The target is a DUF1476 domain-containing protein from Planctomycetota.

Target sequence: MSESGFERREEGFEAKFQAEGDQKFRLEMRRDKLFAQWVSGQLELSGEDAEDYAKTVIRADLQEPGDQDVIAKVQADLAAKGIEISAAELQEELDLCAEDAAAENG

Starting nanobody binder, numbered sequentially along the chain: QVKLQESGGGLVQPGGSLRLSCASSVPITSIDIMGWYRQAPGKQRELVAGIFVVGKTNYADSVKGRFTISRDDAKNTVFLQMNSLTTEDTAVYYCNAYFVGETGTTDYWGQGTQVTVSS

Backbone model:
């Protein structure tokens, strides 16, 4: 018996509406971790230090709606290491991370 | 590899309360999202509540205001406080652990605990 039926697409309007909120919540986590991973590379972090840094990025994203707080935090962290990346460039990278998160898992 | 054990289910009257627990075999500080899902007979499994490793929460509309997800990192346990229960809450409740890795995502599921709301 094929296991592909177990991974059936969501069917019906009720299942779709409930699943969309769950997917959005999961996609937010994936985007934030991808972005934190990229920033960790710029900061030359690895292992546990990169994992701890990722939590700080995710936490900054929770403080207010929109991306301004997470961009400002990351920009400051980079600047503290002498790395200047504009808010516009950071926003572009965050948007790419969101696209990558969505594309890899649908 | 990750084992999740639910407890706290049972029979309760409408209007009553139950508290579910999900114990994890690994530190929950290492799990990106912990969640509660439920499945009633003849229905698809649905999200009830989720919680990020850093505390952000998400709730299904049908339980918002009545259910509360919480975590105790020291006990490696996530809880679901269920208040104002109705017969429509009758289901098997599953704990889920969601990981975001470098190469993809992984879900781990518990075996489930039955909640029955009945007069």
């Amino acid at each position: 018996m094929s296991e592909s039926g177990f991974e059936r697409r969501e069917e019906g309007f009720e299942a779709k509406f409930q699943a969309e909120g769950d997917q959005k919540f999961r996609l937010e986590m994936r985007r934030d971790k991808l972005f934190a991973q990229w920033v960790s590379g710029q900061l030359e972090l690895s292992g546990e230090d990169a994992e701890d840094y990722a939590k700080t990025v995710i936490r900054a994203d929770l403080q207010e709606p929109g991306d301004q707080d997470v961009i400002a935090k990351v920009q400051a962290d980079l600047a503290a290491k002498g790395i200047e990346i504009s808010a516009a460039e950071l926003q572009e990278e965050l948007d790419l991370c969101a696209e990558d998160a969505a594309a890899e898992n649908g | 590899q990750v084992k999740l054990q639910e407890s706290g289910g049972g029979l309760v009257q409408p209007g009553g309360s139950l508290r579910l627990s999900c114990a994890s075999s690994v530190p929950i500080t290492s799990i990106d999202i912990m969640g509660w899902y439920r499945q009633a007979p003849g229905k698809q499994r649905e999200l009830v509540a989720g919680i990020f490793v850093v505390g952000k929460t998400n709730y299904a509309d049908s339980v918002k205001g009545r259910f509360t997800i919480s975590r105790d990192d020291a006990k490696n346990t996530v809880f679901l406080q269920m208040n104002s229960l109705t017969t429509e809450d009758t289901a098997v409740y599953y704990c889920n652990a969601y990981f975001v890795g470098e190469t993809g995502t992984t879900d781990y599921w518990g075996q489930g605990t039955q909640v029955t709301v009945s007069s």

All structures and changes in binding here come from prediction, and none from measurement.

## Trial 1: CDR3

With phenylalanine in place of Tyr98, alanine in place of Val100 and tyrosine in place of Thr103, does the binder show enhanced predicted affinity? No, greatly diminished. Originally, Tyr98 rests against target Arg26, Val100 meets target Arg30 and Lys33, and Thr103 has no steady partner. The variant cannot be placed reliably on the target, so contacts cannot explain the loss. The starting sequence remains the working design.

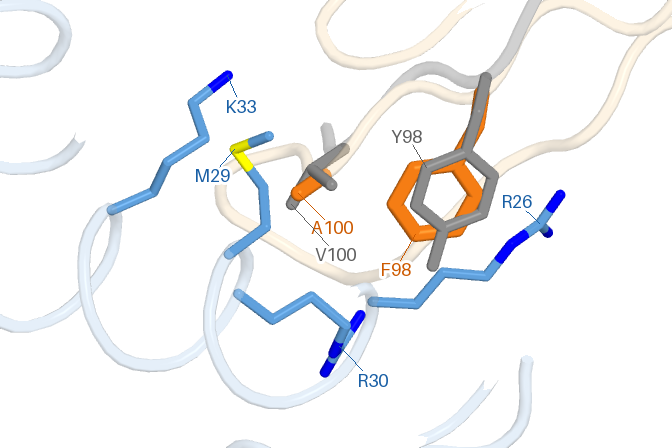
Alanine for Val100 and phenylalanine for Tyr98 near target Arg26, Arg30 and Lys33, with old side chains gray, new ones orange and target residues blue. Each close-up shows one of several predicted models, with close polar atoms joined by dashes; some don't hold up in repeat predictions, and the text doesn't count them.

## Trial 2: CDR2 and CDR3

Do asparagine in place of Phe52 and phenylalanine in place of Tyr98 make the binder less effective at binding? No, it is predicted to be more effective. Phe52 touches target Phe25, Glu28, Met29 and Ile58, while asparagine keeps only Phe25 and Met29. Phe98, lacking tyrosine's hydroxyl, keeps target Arg26 and adds Arg30. A small polar group may suit the edge of acidic Glu28 better than a ring, though either mutation could be responsible. Both enter the working design.

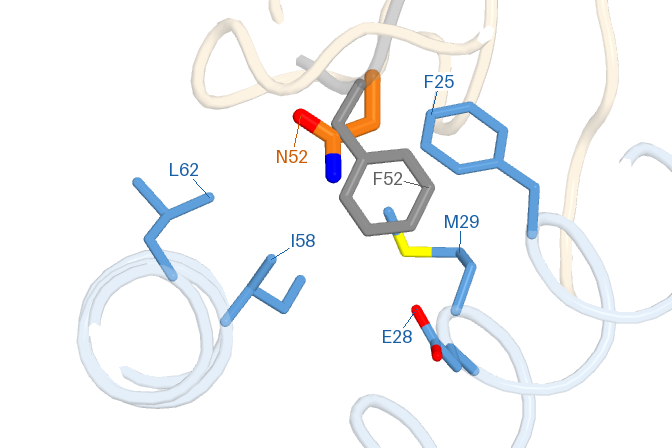
Asparagine for Phe52, with target Phe25, Glu28, Met29 and Ile58.

## Trial 3: CDR3

With leucine in place of Phe99 and alanine in place of Val100, does the binder bind more or less avidly? Apparently neither; predicted binding looks unchanged. Neither residue at 99 steadily touches the target. Alanine gives up valine's packing against target Lys33 but keeps the backbone hydrogen bond to it and the contact with Arg30. The binder's Gly101 gains a backbone bond to target Arg30, perhaps compensating. Neither mutation is kept.

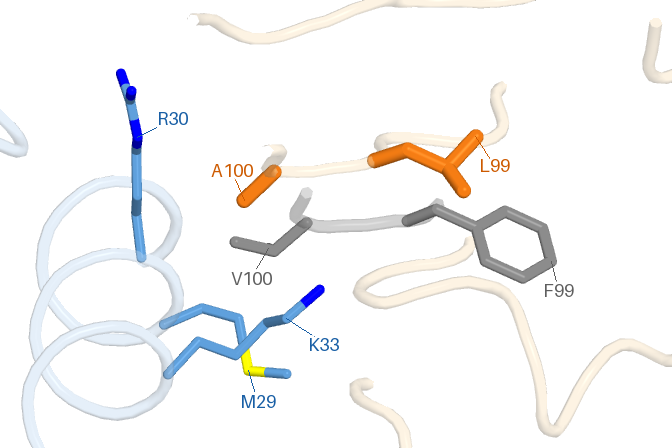
Alanine for Val100 and leucine for Phe99, with target Met29, Arg30 and Lys33.

## Trial 4: CDR2 and CDR3

Would aspartate in place of Asn52 and alanine in place of Val100 be a step backward? No, a predicted step forward. Asp52 keeps target Phe25 and Met29, and Ala100 behaves as before. The binder's Lys56 leaves target Glu28 and Leu62 to hydrogen-bond with the backbone of target Ile58 and Asp61 and lie against Gln63. The binder's Val54 also releases Leu62. The new negative charge may encourage this rearrangement, but its effect is not isolated. Both mutations are carried forward.

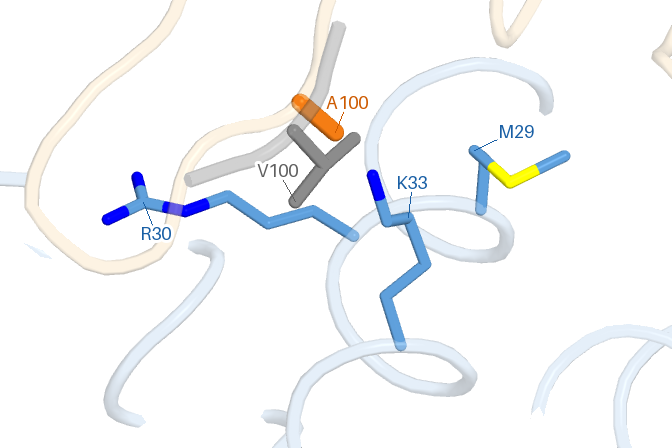
Alanine for Val100, with target Met29, Arg30 and Lys33.

## Trial 5: CDR3

Do threonine in place of Glu102, valine in place of Gly104 and asparagine in place of Asp107 enhance affinity? No, predicted affinity is greatly diminished. Asp107's salt bridge with target Arg26 becomes a neutral hydrogen bond. Position 102 trades a backbone bond to target Arg30 for contact with Gln37, position 104 still only grazes Arg30, and the binder's Lys56 returns to its earlier partners. Removing two acids near arginines plausibly hurts. The working design stands.

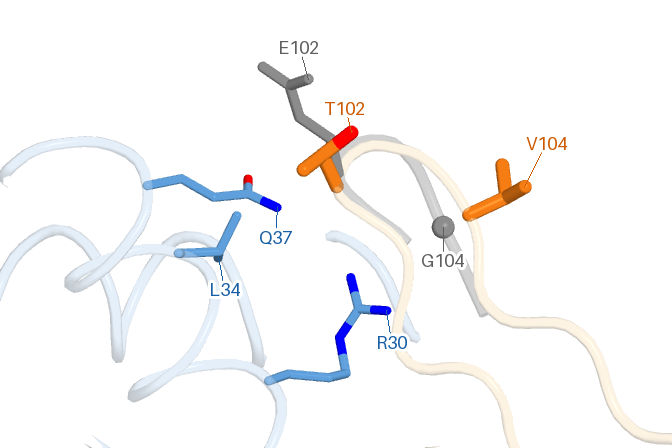
Threonine for Glu102 and valine for Gly104, with target Arg30, Leu34 and Gln37.

## Trial 6: CDR2

Do leucine in place of Ile51, serine in place of Thr57 and serine in place of Asn58 render the binder less effective? Yes, far less effective in the prediction. Before and after, position 58 lies against target Phe25 while the other two only brush it. The binder's Lys56 loses target Gln63, and its Ala100 loses the bond to target Lys33. These changes hardly explain so large a drop; replacing two beta-branched residues may unsettle CDR2. The mutations are dropped.

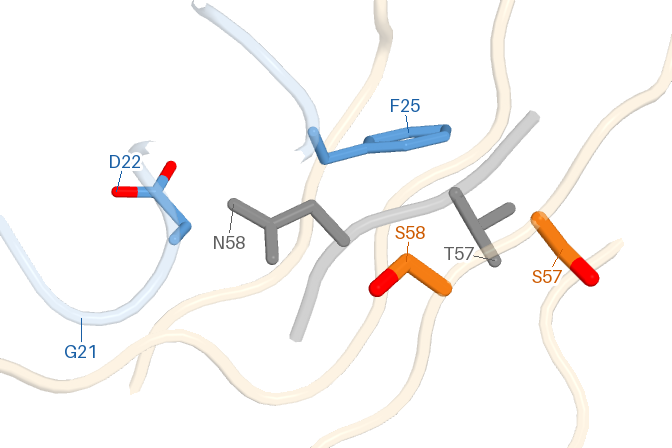
Serines for Asn58 and Thr57, with target Gly21, Asp22 and Phe25.

## Trial 7: CDR3

After putting valine in place of Phe98 and tyrosine in place of Gly101, is binding more or less avid? Much less avid, the prediction suggests. Valine scarcely reaches target Arg26, which the phenylalanine ring lies against. Tyr101 preserves the backbone bond to target Arg30, and the binder's Glu102 gains contact with target Leu34. Losing a flat ring beside arginine is a plausible cost, though tyrosine may contribute. Neither is kept.

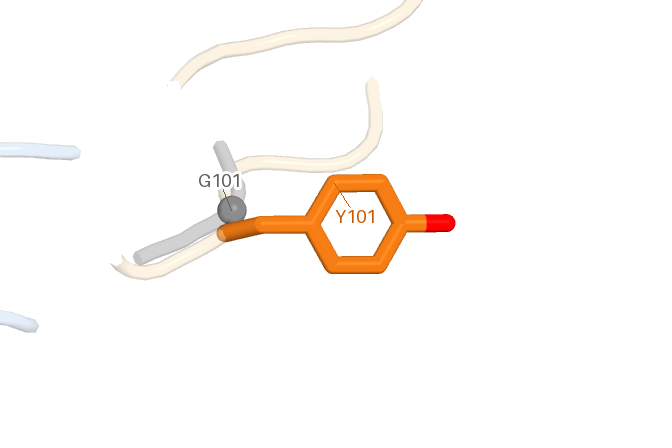
Tyrosine for Gly101, with no target residue near enough to draw.

## Trial 8: CDR2 and CDR3

Would serine in place of Asn58 and alanine in place of Gly101 set the binder back? Yes, predicted binding worsens. Ser58 still meets target Phe25, but position 101 exchanges its backbone bond to target Arg30 for packing against Lys33. The binder shifts, its Ala100 reaching target Met29 and its Lys56 reverting to target Glu28 and Leu62. The lost hydrogen bonds may outweigh the added packing. The working design is unchanged.

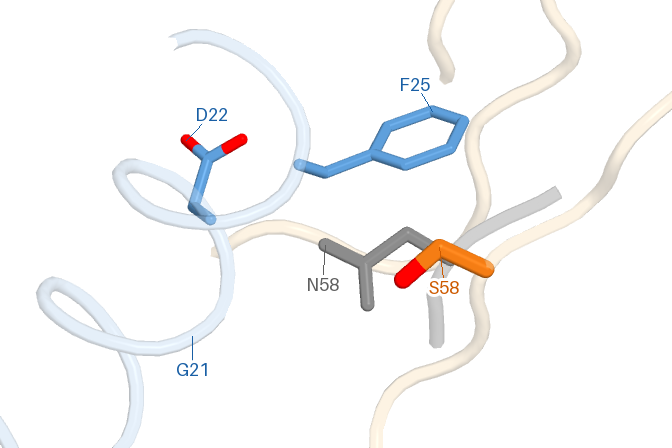
Serine for Asn58, with target Gly21, Asp22 and Phe25.

## Trial 9: CDR3

Does a variant with glutamine in place of Ala100 and asparagine in place of Asp107 show enhanced affinity? No, the prediction is for much weaker binding. Gln100 still touches target Arg30 but bonds to target Asn105, giving up the backbone link to Lys33. Asn107 again reduces the salt bridge with target Arg26 to a hydrogen bond. The binder moves and sheds contacts with target Met29, Arg30 and Lys33, which a new salt bridge from its Lys56 to target Asp61 apparently cannot offset. Both mutations are discarded.

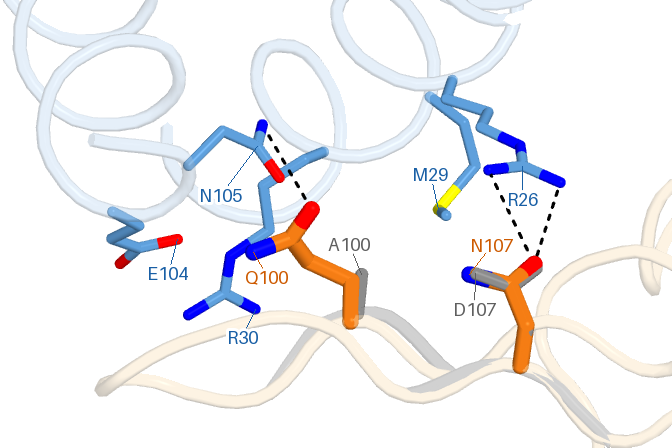
Glutamine for Ala100 and asparagine for Asp107 near target Arg26, Arg30 and Asn105, with the old binder overlaid on the new pose.

## Trial 10: CDR3

Do valine in place of Ala100 and isoleucine in place of Glu102 make binding less effective? Yes, it is predicted to be less effective. Valine regains packing against target Lys33, but Ile102 only skims target Glu104, and the backbone bonds from binder positions 101 and 102 to target Arg30 vanish. The binder's Phe98 and Thr105 gain contact with Arg30, yet this basic patch may prefer a polar neighbor to a greasy one. Neither mutation is adopted.

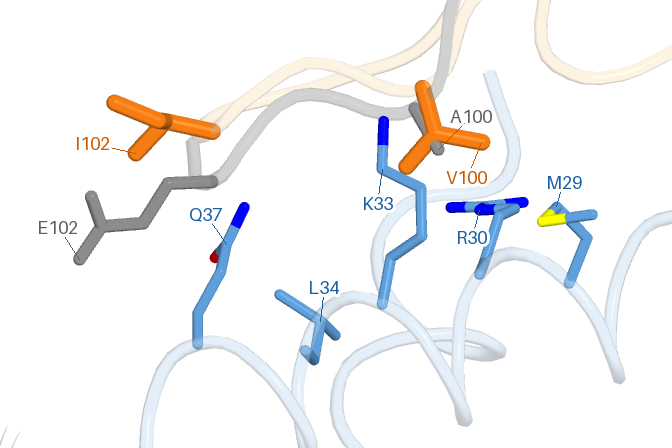
Valine for Ala100 and isoleucine for Glu102, with target Arg30, Lys33, Leu34 and Gln37.

## Trial 11: CDR1 and CDR3

With valine in place of Ile33 and glutamate in place of Thr103, does the binder hold on more or less avidly? Less avidly, according to the prediction. Ile33 spans target Phe25, Arg26 and Met29; valine, one carbon shorter, misses Arg26. Position 103 stays peripheral, though its new acid comes near target Glu104. Either looser packing or charge repulsion could account for the decline. The working design stays.

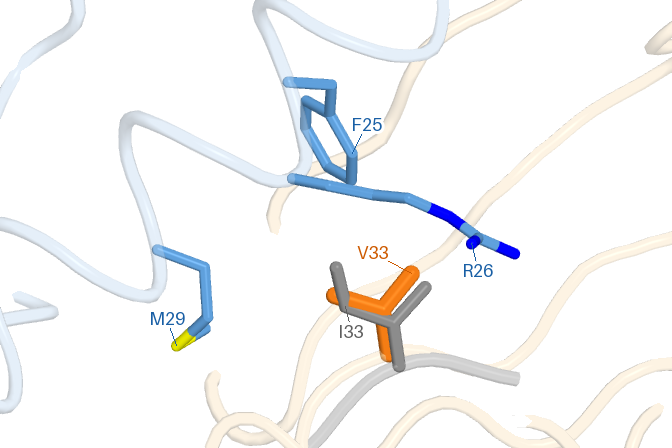
Valine for Ile33, with target Phe25, Arg26 and Met29.

## Trial 12: CDR1, CDR2 and CDR3

Would tyrosine in place of Asp32, arginine in place of Gly50 and threonine in place of Ala100 be a step backward? Yes, predicted binding worsens sharply. Tyr32 abandons target Met29 and the salt bridge with Lys33 for Lys55. Arg50 reaches target Phe25 and pairs with Asp22, while Thr100 keeps target Lys33 but loses Arg30. The binder shifts, pulling its Asp52 off target Phe25 and Met29 and its Ile33 off target Arg26. The added bulk may displace these central contacts. None is retained.

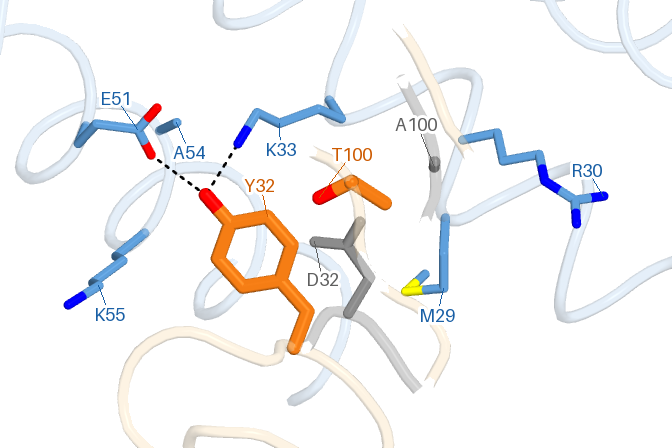
Tyrosine for Asp32 and threonine for Ala100, with target Met29, Arg30, Lys33 and Lys55.

## Trial 13: CDR3

Do aspartate in place of Gly101, tyrosine in place of Thr103 and valine in place of Thr106 enhance affinity? Yes, predicted affinity is enhanced. Asp101 keeps the backbone bond to target Arg30, position 103 still just grazes target Arg30 and Asn105, and position 106 has no steady partner. The binder's Glu102 loses its bond to Arg30 and now bonds to target Gln37. Contacts do not clearly explain the gain, though extra negative charge near Arg30 may help. All three join the working design.

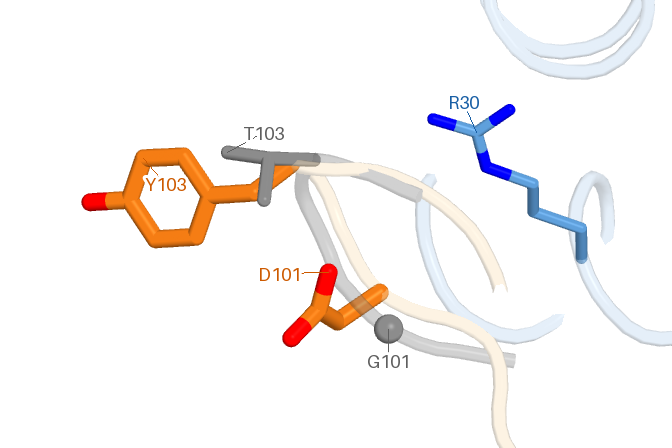
Aspartate for Gly101 and tyrosine for Thr103, with target Arg30.

## Trial 14: CDR1 and CDR3

Do valine in place of Ile33 and alanine in place of Gly104 leave the binder less effective? Yes, its predicted binding is far weaker. Valine again loses target Arg26, while Ala104 makes only glancing contacts with target Arg30 and Glu104. The binder shifts, and its Ala100 backbone bond moves from target Lys33 to Arg30. Besides the lost packing, the loop may need glycine's flexibility. Both are set aside.

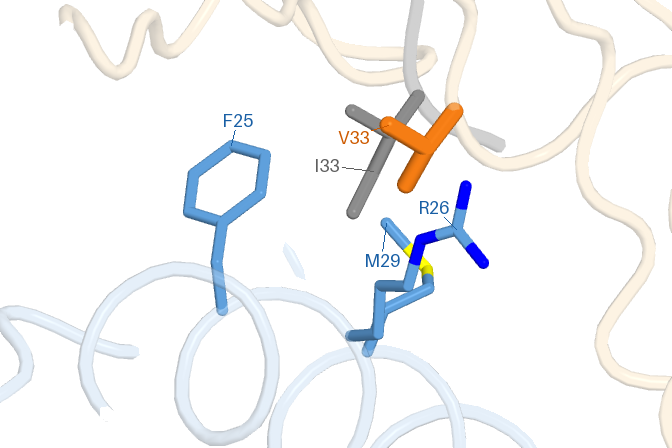
Valine for Ile33, with target Phe25, Arg26 and Met29.

## Trial 15: CDR2 and CDR3

With arginine in place of Gly50, aspartate in place of Asn58 and tryptophan in place of Phe98, is binding more or less avid? Far less avid, as modelled. Where glycine only brushes target Phe25, arginine lies against it and pairs with target Asp22, but approaches the like charge of target Arg26. Asp58 keeps target Phe25, and Trp98 adds target Met29 to Arg26. The binder shifts, its Tyr37 loses packing against Asp22, and its Lys56 loses both bonds to the target backbone. Crowding and repulsion are plausible causes. None is kept.

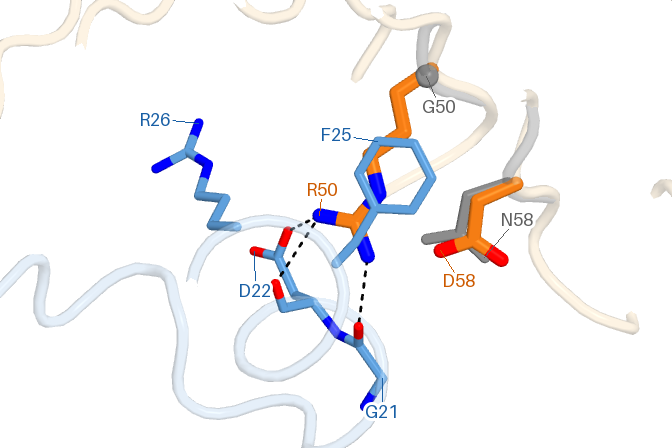
Arginine for Gly50 and aspartate for Asn58 near target Asp22, Phe25 and Arg26, with the old binder overlaid on the new pose.

## Trial 16: CDR1 and CDR3

Would phenylalanine in place of Ile33 and tryptophan in place of Glu102 be a setback? Yes, predicted binding worsens greatly. The mutations replace the side chain seated among target Phe25, Arg26 and Met29 and the one bonded to target Gln37. No dependable binding position emerges, so crowding by the rings is only a guess. The working design remains.

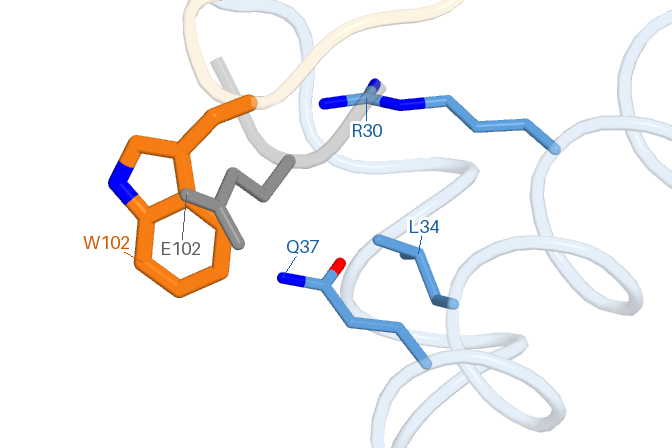
Tryptophan for Glu102 near target Arg30, Leu34 and Gln37, with the variant overlaid on the earlier design's pose.

## Trial 17: CDR3

Do tryptophan in place of Phe98 and threonine in place of Asp107 bring enhanced affinity? No, computed affinity falls steeply. Trp98 touches target Arg30 as well as Arg26, but Thr107 loses the Arg26 salt bridge and finds no steady partner. The binder shifts; its Asp32 gains a salt bridge with Arg30, while its Ala100 and Asp101 lose their backbone bonds. A larger ring apparently cannot make up for these losses. Neither mutation is kept.

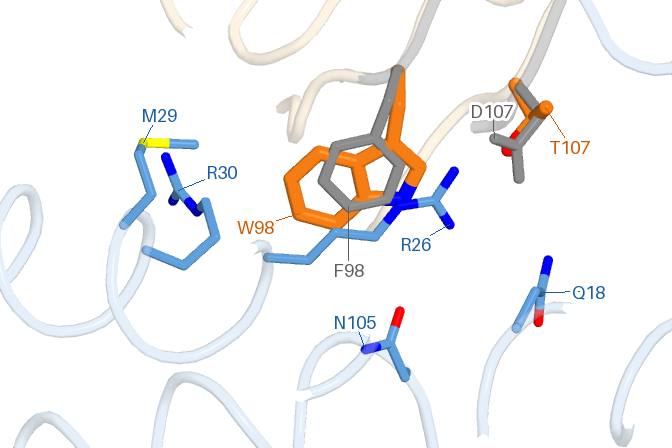
Tryptophan for Phe98 and threonine for Asp107 near target Arg26, Met29 and Arg30, with the old binder overlaid on the new pose.

## Trial 18: CDR3

Do proline in place of Glu102 and tyrosine in place of Asp107 render the binder less effective? Yes, it is predicted to be far less effective. The acids that bond to target Gln37 and Arg26 are both removed, and proline restricts the loop's backbone. The variant's placement is too uncertain to reveal new contacts or separate these effects. Both mutations are dropped.

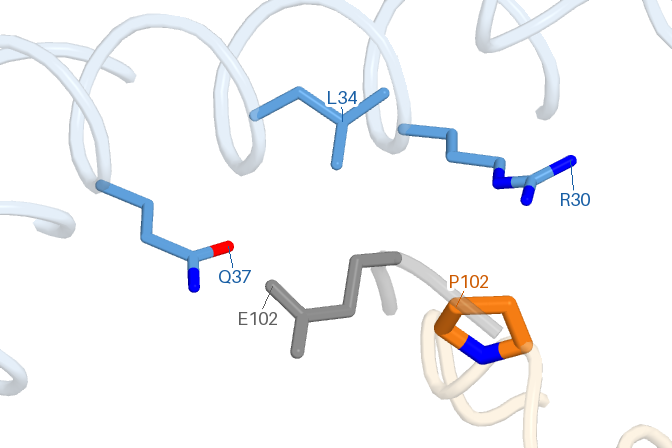
Proline for Glu102 near target Arg30, Leu34 and Gln37, with the variant overlaid on the earlier design's pose.

## The resulting design

The best design comes from trial 13 and differs from the start by Asp52, Phe98, Ala100, Asp101, Tyr103 and Val106. Its interface is confidently modelled, and its predicted binding is far better than the starting binder's.

Final sequence: QVKLQESGGGLVQPGGSLRLSCASSVPITSIDIMGWYRQAPGKQRELVAGIDVVGKTNYADSVKGRFTISRDDAKNTVFLQMNSLTTEDTAVYYCNAFFADEYGTVDYWGQGTQVTVSS

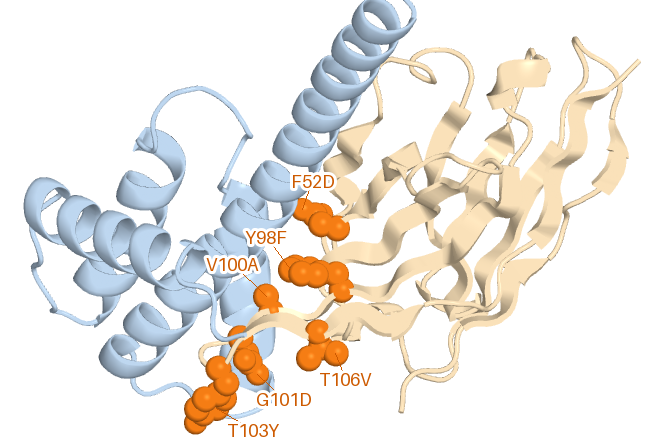
The final complex, with the target pale blue, the binder pale orange and side chains that differ from the start as orange spheres.

## What this target wants

The predictions favor a binder that covers the target's helical Phe25 and Met29 and complements the neighboring Arg26, Arg30 and Lys33 with acids and hydrogen bonds. Because mutations come in groups, single-position preferences are inferences.

Target Arg26 is the hub, held by the binder's Asp107 salt bridge, hydrogen bonds from Tyr37 and Asn96, and packing from Ile33 and Phe98. Every variant replacing Asp107 fares far worse. Isoleucine at 33 and phenylalanine at 98 appear well sized, since variants with smaller or larger residues there lose ground.

Near target Arg30, Lys33 and Gln37, the predictions favor acids at binder positions 32, 101 and 102, and a small residue at 100 whose backbone can bond to Lys33. In CDR2 they favor Asp52 and Asn58 against target Phe25, with Val54 against target Ile58 and Lys56 reaching the backbone of the target's Ile58 and Asp61.

They disfavor removing the interface acids, putting arginine at binder position 50, replacing the binder's Gly104, and adding bulk that gains a contact while moving the binder off its existing ones.